Target, DUF4258 domain-containing protein: MGEYLAPHAKEFLFSKHYQEDKDIDTELTINCIYTGKRMLDEEPNKFKSRKKYRCGELIVVYREYGDYYFVITAFWNIRGDKR

Starting antibody Fv, numbered sequentially along each chain: VH: QVQLVQSGAEVKKPGSSVKVSCKASGYTITDDIINWVRQAPGQGLEYLGIIDIPEGFTNYNEKFKGRVTITADKSTSTAYMELSSLRSEDTAVYYCARRNILGSGGPLSPDVWGQGTMVTVSS VL: DVVMTQSPLSLPVTLGQPASISCRSSQSFEGSYMKFNLYWFQQRPGQSPRRLIYQISNRDSGVPDRFSGSGSGTDFTLKISRVEAEDVGVYYCMQFVDNTGTFGQGTKLEIK

In silico complex, binder last:
Amino acid sequence: MGEYLAPHAKEFLFSKHYQEDKDIDTELTINCIYTGKRMLDEEPNKFKSRKKYRCGELIVVYREYGDYYFVITAFWNIRGDKR
Amino acid sequence: QVQLVQSGAEVKKPGSSVKVSCKASGYTITDDIINWVRQAPGQGLEYLGIIDIPEGFTNYNEKFKGRVTITADKSTSTAYMELSSLRSEDTAVYYCARRNILGSGGPLSPDVWGQGTMVTVSS
Amino acid sequence: DVVMTQSPLSLPVTLGQPASISCRSSQSFEGSYMKFNLYWFQQRPGQSPRRLIYQISNRDSGVPDRFSGSGSGTDFTLKISRVEAEDVGVYYCMQFVDNTGTFGQGTKLEIK
């Protein structure tokens, strides 16, 4: 029953800033939002998630709405060579 | 009752601009993603772009970047689409359509459509 | 860019018979969060489009249960179990990816 009743998968919109960064695989961004360590921000419904991958720690900043996420930015936090 | 009412038909010369309005009736657009989609005569549907009103964010179909501007005025509950440097192939019906971010039923695909605005570009 | 290809482009159907419309995406999102981002719209003659199906298989409010959507990967199908006169129109699949929607070319359903 679950498949044709369709799970409520959230959709994603990506800021212009995020779209300009070609070094970020969008599937990793989404994986980080779903499975990373989530931290609250001072602004309502704004979050920061972080997750370690082979190439470094990905940090994603986003807002969460009922049916979608708005991805504000994502970047690699590479230890010892952070810019 | 929720409804999007668009401005009337327009006839334009090549090289000019057109601005189509899309006014919400029965609610305010403050929580909407407004989509703009066009349909040339006898042809299919084609996205122009979106405005995510809560985020103040716009995104444009690459085909139209540089020629399309999408805006919204929350105080009048009206969205606008402006297409510049018009060509004869821009002759089409232009639709606005909304997705309310607080509702259910597929977050980003539009569920309420305006009646359409015919824009004819001819010399 | 994603390309959505519909077949057939013209679909004459005898009243009361089933109809099936195919939609193929140039890109698979299987294994992705975006695998459900497939939608169907109906446009009756002289009318604005109407959303029928969201996220592959969910009928919108007021859509008769003779309409069903299915599929995965690159291949998706809209089925009408028994075509009625009011079903005449053009049907579009659409996928929403990278902040924009991409429609198929449309399938014109007519009663023969």

All structures and effects on binding were computational predictions about the interface, and none was measured.

## Heavy R99N

For the heavy R99N mutant, binding was expected to be far weaker than that of the baseline, the starting Fv. Heavy Arg99 in CDR-H3 had formed a salt bridge with target Asp67. Asparagine is shorter and uncharged, so it may have suited this acidic neighbour poorly, though the mutant could not be placed reliably.

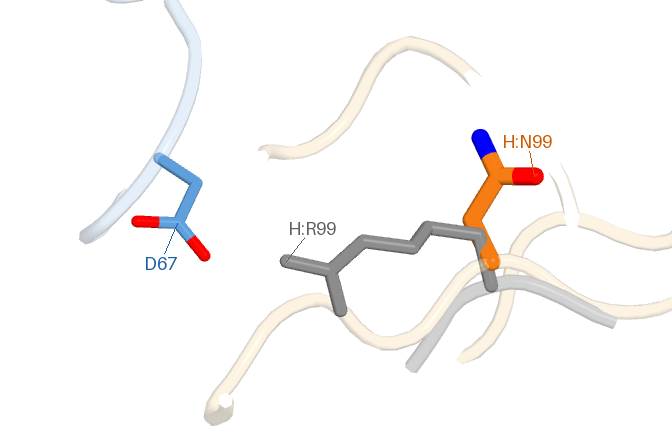
Heavy R99N overlaid on the baseline pose near target Asp67, with the old side chain gray, the new one orange and the target blue. Only one of the repeated predictions is pictured each time, with dashes for its possible hydrogen bonds; the text goes by what most predictions agree on, which may be fewer bonds.

## Heavy P54F and E55W

Versus the baseline, heavy P54F with E55W was predicted to bind far worse. In CDR-H2, heavy Pro54 had rested against target Tyr65, while heavy Glu55 had paired with target Arg63 and hydrogen-bonded to Tyr65. The aromatic replacements removed that charge and may have crowded the loop, but no dependable pose emerged.

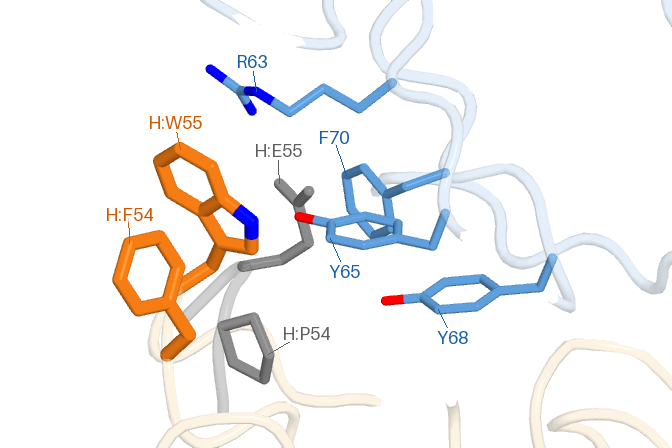
Heavy P54F and E55W overlaid on the baseline pose, with target Arg63, Tyr65, Tyr68 and Phe70.

## Heavy F57Y and L108V

Heavy F57Y with L108V came out weaker than the baseline in the prediction. Heavy Phe57 in CDR-H2 had lain against target Phe14, Ser15 and Phe70, and heavy Leu108 in CDR-H3 against target Glu11, Leu13 and Tyr68. Either the added hydroxyl or valine's shorter reach could have disturbed this packing; the new contacts were uncertain.

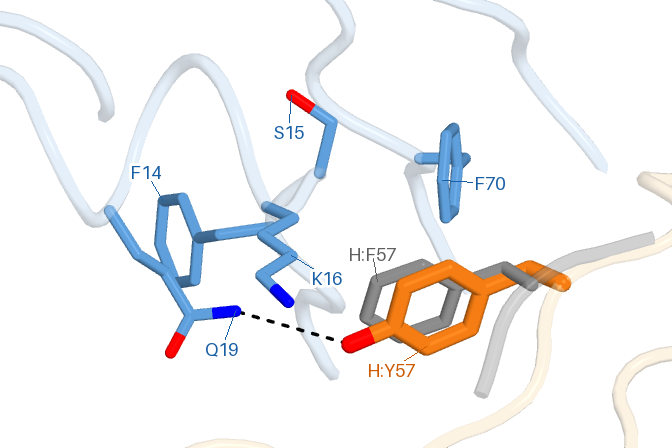
Heavy F57Y with target Phe14, Ser15, Lys16, Gln19 and Phe70.

## Heavy E55Y and light F36I

With heavy E55Y and light F36I, expected binding fell far below the baseline's. Tyrosine could not supply the salt bridge from heavy Glu55 to target Arg63, and isoleucine removed the CDR-L1 ring that had touched target Pro7 and Ala9. The pose was unresolved, and neither mutation could be blamed alone.

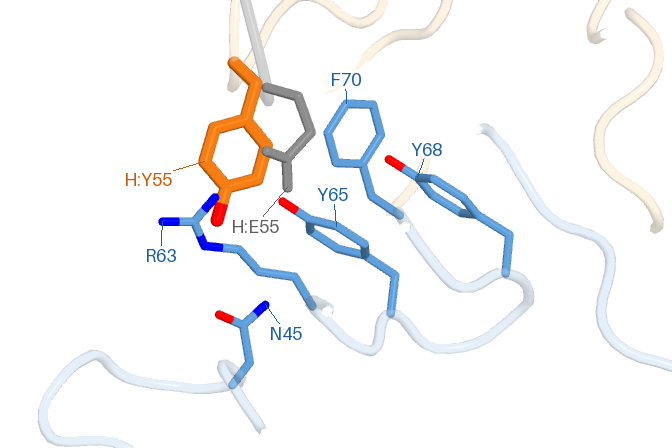
Heavy E55Y overlaid on the baseline pose, with target Asn45, Arg63, Tyr65, Tyr68 and Phe70.

## Heavy I50D and light N99L

Against the baseline, heavy I50D with light N99L was computed to bind far worse. Heavy Ile50 in CDR-H2 and light Asn99 in CDR-L3 had both contacted target Leu13, and the asparagine had hydrogen-bonded to the target Phe14 backbone. A charge beside leucine and the missing amide were plausible costs, with no trustworthy structure to confirm either.

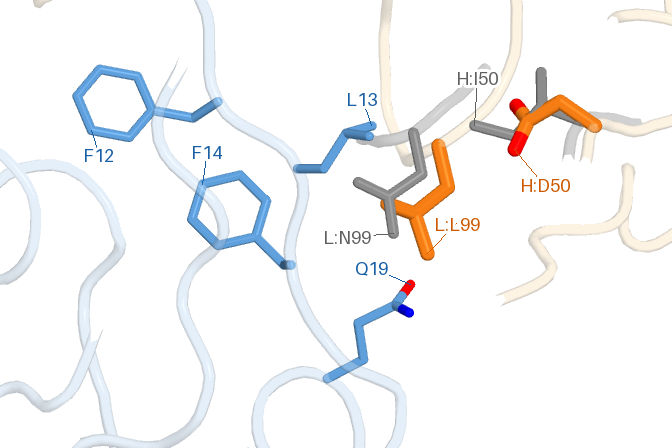
Heavy I50D and light N99L overlaid on the baseline pose, with target Phe12, Leu13, Phe14 and Gln19.

## Light Q55N

The prediction for light Q55N versus the baseline was weaker binding. Light Gln55 in CDR-L2 had hydrogen-bonded to the backbone of target Ala9. Asparagine carries the same amide on a shorter stem and perhaps fell short, although its placement was uncertain.

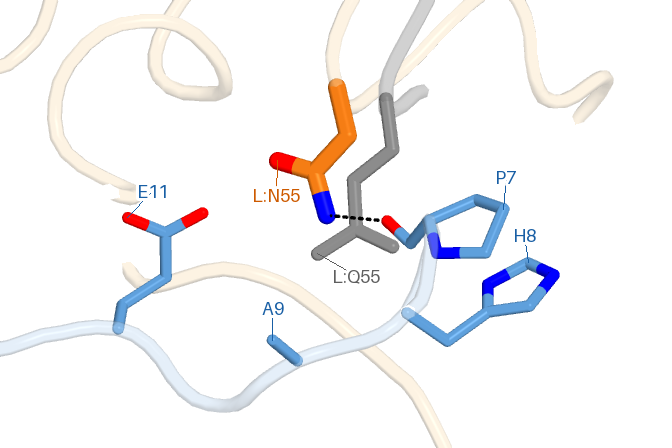
Light Q55N with target Pro7, His8, Ala9 and Glu11.

## Heavy I101D and light N99M

For heavy I101D with light N99M, binding was expected to be far weaker than the baseline's. Heavy Ile101 in CDR-H3 had packed against target Tyr65 and Tyr68, probably a poor setting for a carboxylate. Methionine also removed the light-chain amide beside the target Phe14 backbone. No reliable pose helped separate these effects.

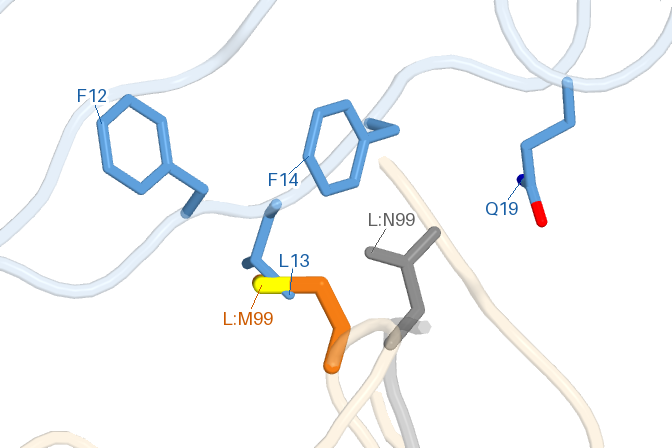
Light N99M overlaid on the baseline pose, with target Phe12, Leu13, Phe14 and Gln19.

## Heavy I50R

Versus the baseline, heavy I50R was predicted to bind worse. It replaced a hydrophobic partner of target Leu13 with a long, charged side chain. The new geometry was unclear, but the result suggested that this spot preferred a nonpolar residue.

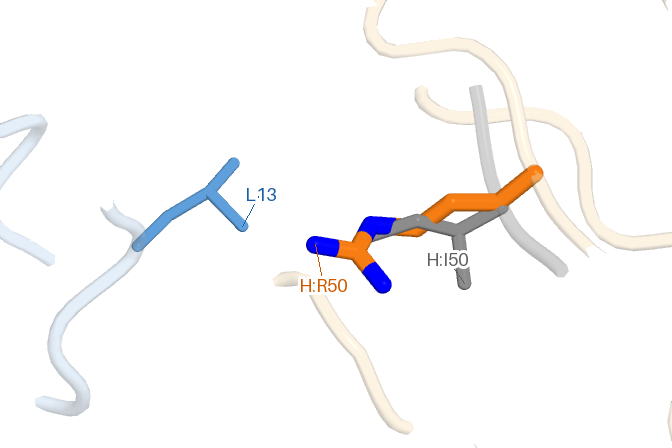
Heavy I50R with target Leu13.

## Heavy I101V

Heavy I101V came out stronger than the baseline in the prediction and was carried forward. Valine kept the packing against target Tyr65 and Tyr68 and added a backbone-to-backbone hydrogen bond with target Gly66, suggesting that the smaller side chain let the loop settle closer. Light Tyr33 gained contacts with target Phe14, Thr26 and Glu27. Heavy Arg99 lost its salt bridge, so that bond alone may not explain the R99N result.

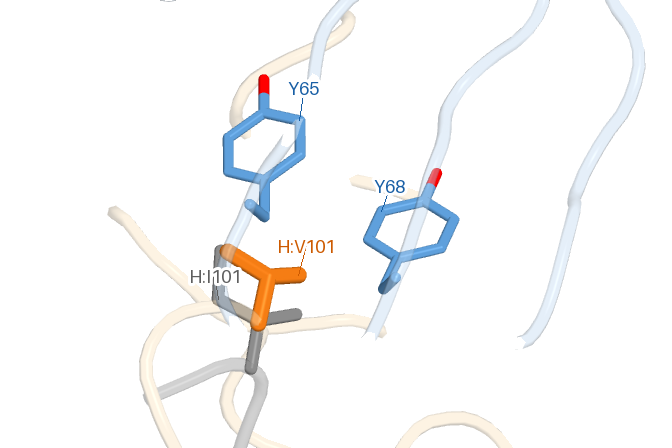
Heavy I101V with target Tyr65 and Tyr68.

## Heavy F57Y and V101I

For heavy F57Y with V101I, binding was expected to be weaker than the new baseline's. Heavy Tyr57 made hydrogen bonds to target Gln19 and the Phe14 backbone, and the heavy Arg99 salt bridge returned. However, backbone bonds from heavy residue 101 to target Gly66 and from heavy Gly105 to target Asp67 disappeared. Undoing the valine could have accounted for the decline, leaving tyrosine's own effect unknown.

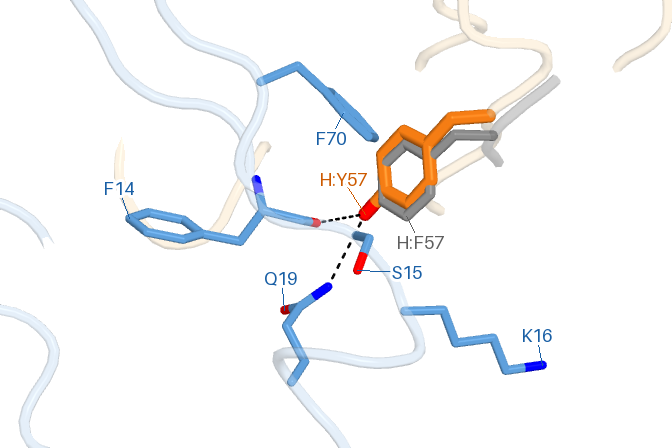
Heavy F57Y beside target Phe14, Ser15, Lys16, Gln19 and Phe70.

## Heavy L102W and S104T

Compared with the baseline, heavy L102W with S104T was modelled to bind better, and both mutations were kept. The old CDR-H3 residues had only grazed the target. Heavy Trp102 now lay against target Asn45 and Tyr65, and heavy Thr104 against target Asp67. Light Tyr33 picked up target Asn31 and Tyr34, while some packing was lost, including heavy Pro54 on target Tyr65. Fuller surface coverage probably helped, but the credit belonged to the pair.

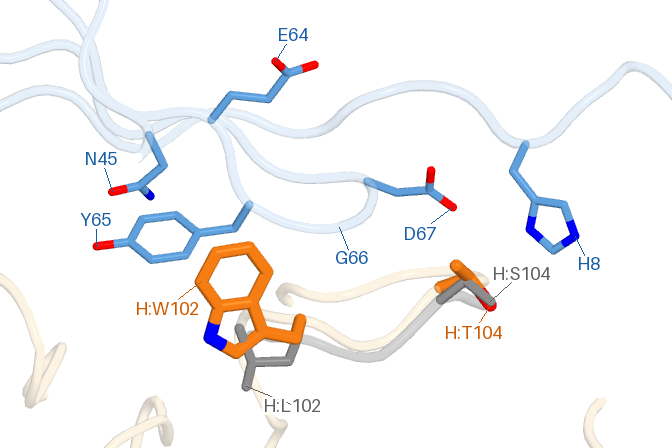
Heavy L102W and S104T with target His8, Asn45, Glu64, Tyr65, Gly66 and Asp67.

## Light Q55Y

The computed result for light Q55Y versus the baseline was weaker binding. Glutamine had hydrogen-bonded to target Glu11 and the Ala9 backbone. Tyrosine packed against both but bonded to target Asp67 instead. Together with light Q55N, this suggested that both glutamine's length and its amide mattered.

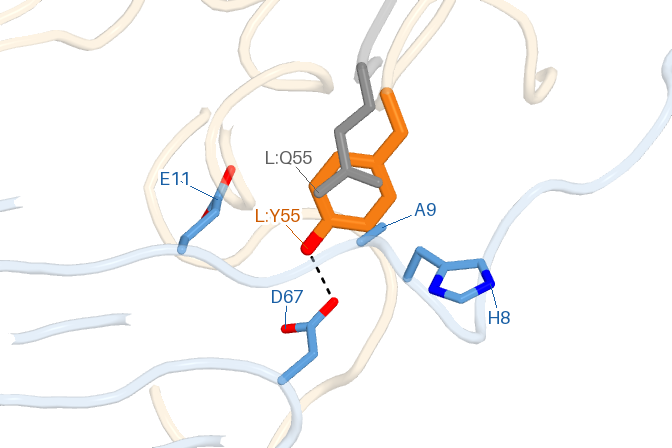
Light Q55Y with target His8, Ala9, Glu11 and Asp67.

## Heavy F57D and light Y54H

With heavy F57D and light Y54H, expected binding was weaker than the baseline's. Heavy Asp57 still touched target Phe70 but traded packing on target Ser15 for a hydrogen bond to the Lys16 backbone. In the framework, light Tyr54 had brushed target His8, whereas histidine made no lasting contact. New polar bonds nearby apparently did not offset the losses, which could not be assigned to either mutation.

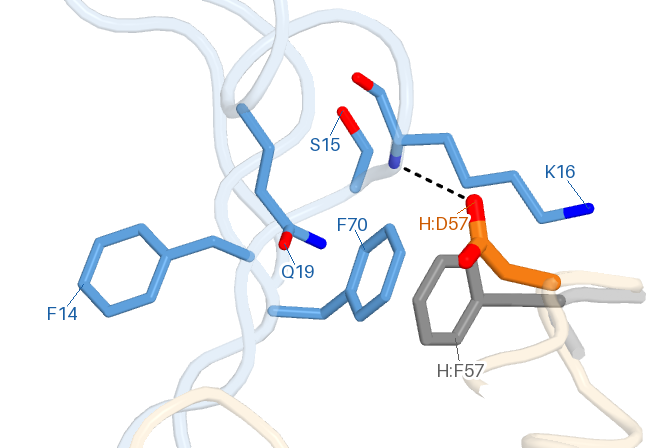
Heavy F57D with target Phe14, Ser15, Lys16, Gln19 and Phe70.

## Heavy D52V

Versus the baseline, heavy D52V was predicted to bind worse. Heavy Asp52 in CDR-H2 had hydrogen-bonded to target Tyr68. Valine, with no side-chain acceptor, scarcely reached target Tyr68 or Leu13, and heavy Ile50 also came away from that leucine. This position seemed to need its polar group despite the hydrophobic surroundings.

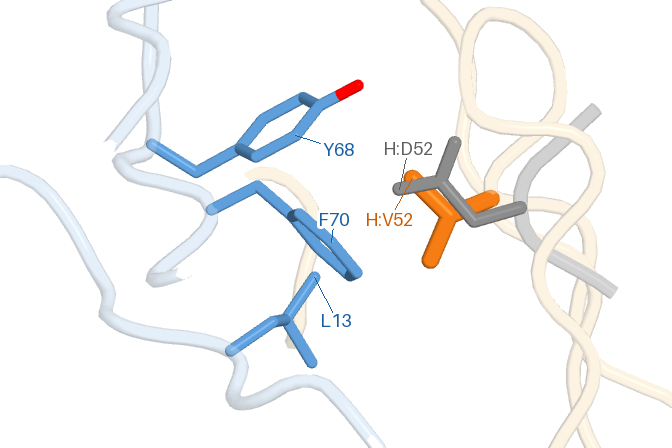
Heavy D52V with target Leu13, Tyr68 and Phe70.

## Heavy P107G

Heavy P107G came out stronger than the baseline in the prediction and replaced it. The CDR-H3 proline had packed against target Glu11, Asp67 and Tyr68. Now the backbones of heavy Gly106 and Gly107 bonded to target Asp67, and heavy Arg99 regained its salt bridge. Glycine offers flexibility and a backbone NH that proline lacks, which plausibly outweighed the hydrogen bonds to target Glu11 lost by heavy Leu108 and light Gln55.

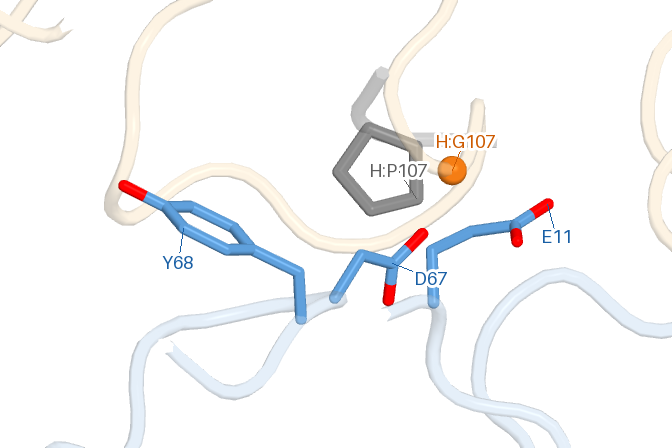
Heavy P107G with target Glu11, Asp67 and Tyr68.

## Heavy I50M

For the heavy I50M mutant, binding was expected to be on par with the baseline's, and isoleucine stayed. Methionine contacted target Leu13 as isoleucine had, consistent with a site that needed nonpolar character more than an exact shape.

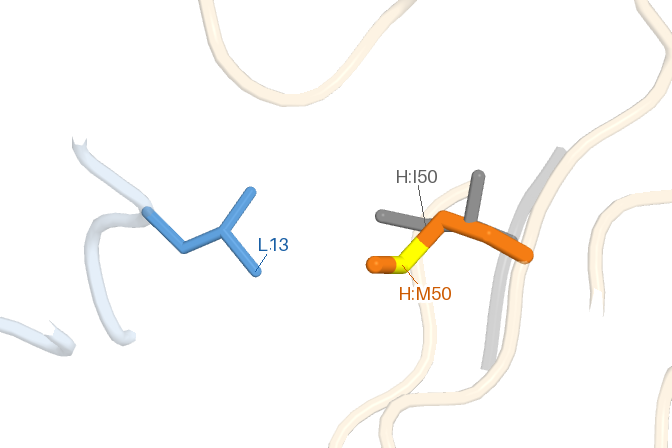
Heavy I50M with target Leu13.

## The design and its interface

The best design carried heavy I101V, L102W, S104T and P107G. It was predicted to bind far better than the start, with a confidently modelled interface.

Its sequence: VH: QVQLVQSGAEVKKPGSSVKVSCKASGYTITDDIINWVRQAPGQGLEYLGIIDIPEGFTNYNEKFKGRVTITADKSTSTAYMELSSLRSEDTAVYYCARRNVWGTGGGLSPDVWGQGTMVTVSS VL: DVVMTQSPLSLPVTLGQPASISCRSSQSFEGSYMKFNLYWFQQRPGQSPRRLIYQISNRDSGVPDRFSGSGSGTDFTLKISRVEAEDVGVYYCMQFVDNTGTFGQGTKLEIK

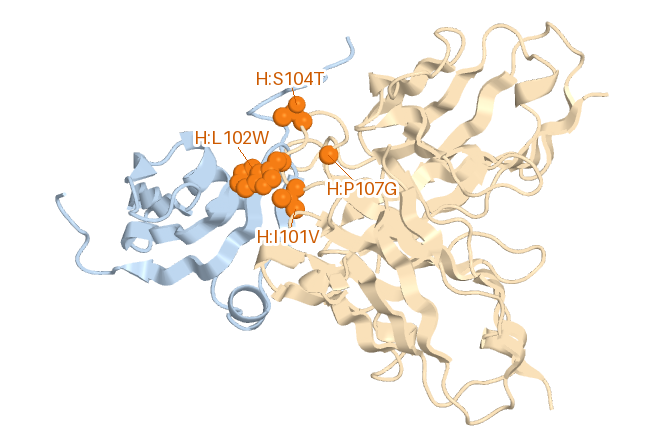
The whole final complex, with the target pale blue, the binder pale orange and side chains that differ from the start as orange spheres.

The predictions favored a CDR-H3 that fitted closely around target Tyr65 to Tyr68. That meant a small hydrophobic valine at heavy 101, the heavy Trp102 and Thr104 pair, and a glycine-rich stretch, including heavy Gly107, offering backbone hydrogen bonds to target Asp67 alongside positively charged heavy Arg99.

Elsewhere, the favored interface surrounded target Leu13 with nonpolar side chains from heavy Ile50 (or methionine), heavy Leu108 and light Phe96, and set heavy Phe57 against target Phe70. Its polar anchors were heavy Asp52 to target Tyr68, heavy Glu55 to target Arg63, and the amides of light Gln55 and Asn99 to the target backbone. Support for heavy 55, 57 and 108 and light 99 came only from contacts and paired mutations, and light 96 was never varied.

The predictions argued against charge at heavy 50, asparagine at heavy 99, valine at heavy 52, and a shorter or aromatic residue at light 55. More tentatively, they disfavored aromatics at heavy 55 and aspartate at heavy 57 or 101. New hydrogen bonds were no guarantee of better predicted binding when they displaced existing contacts.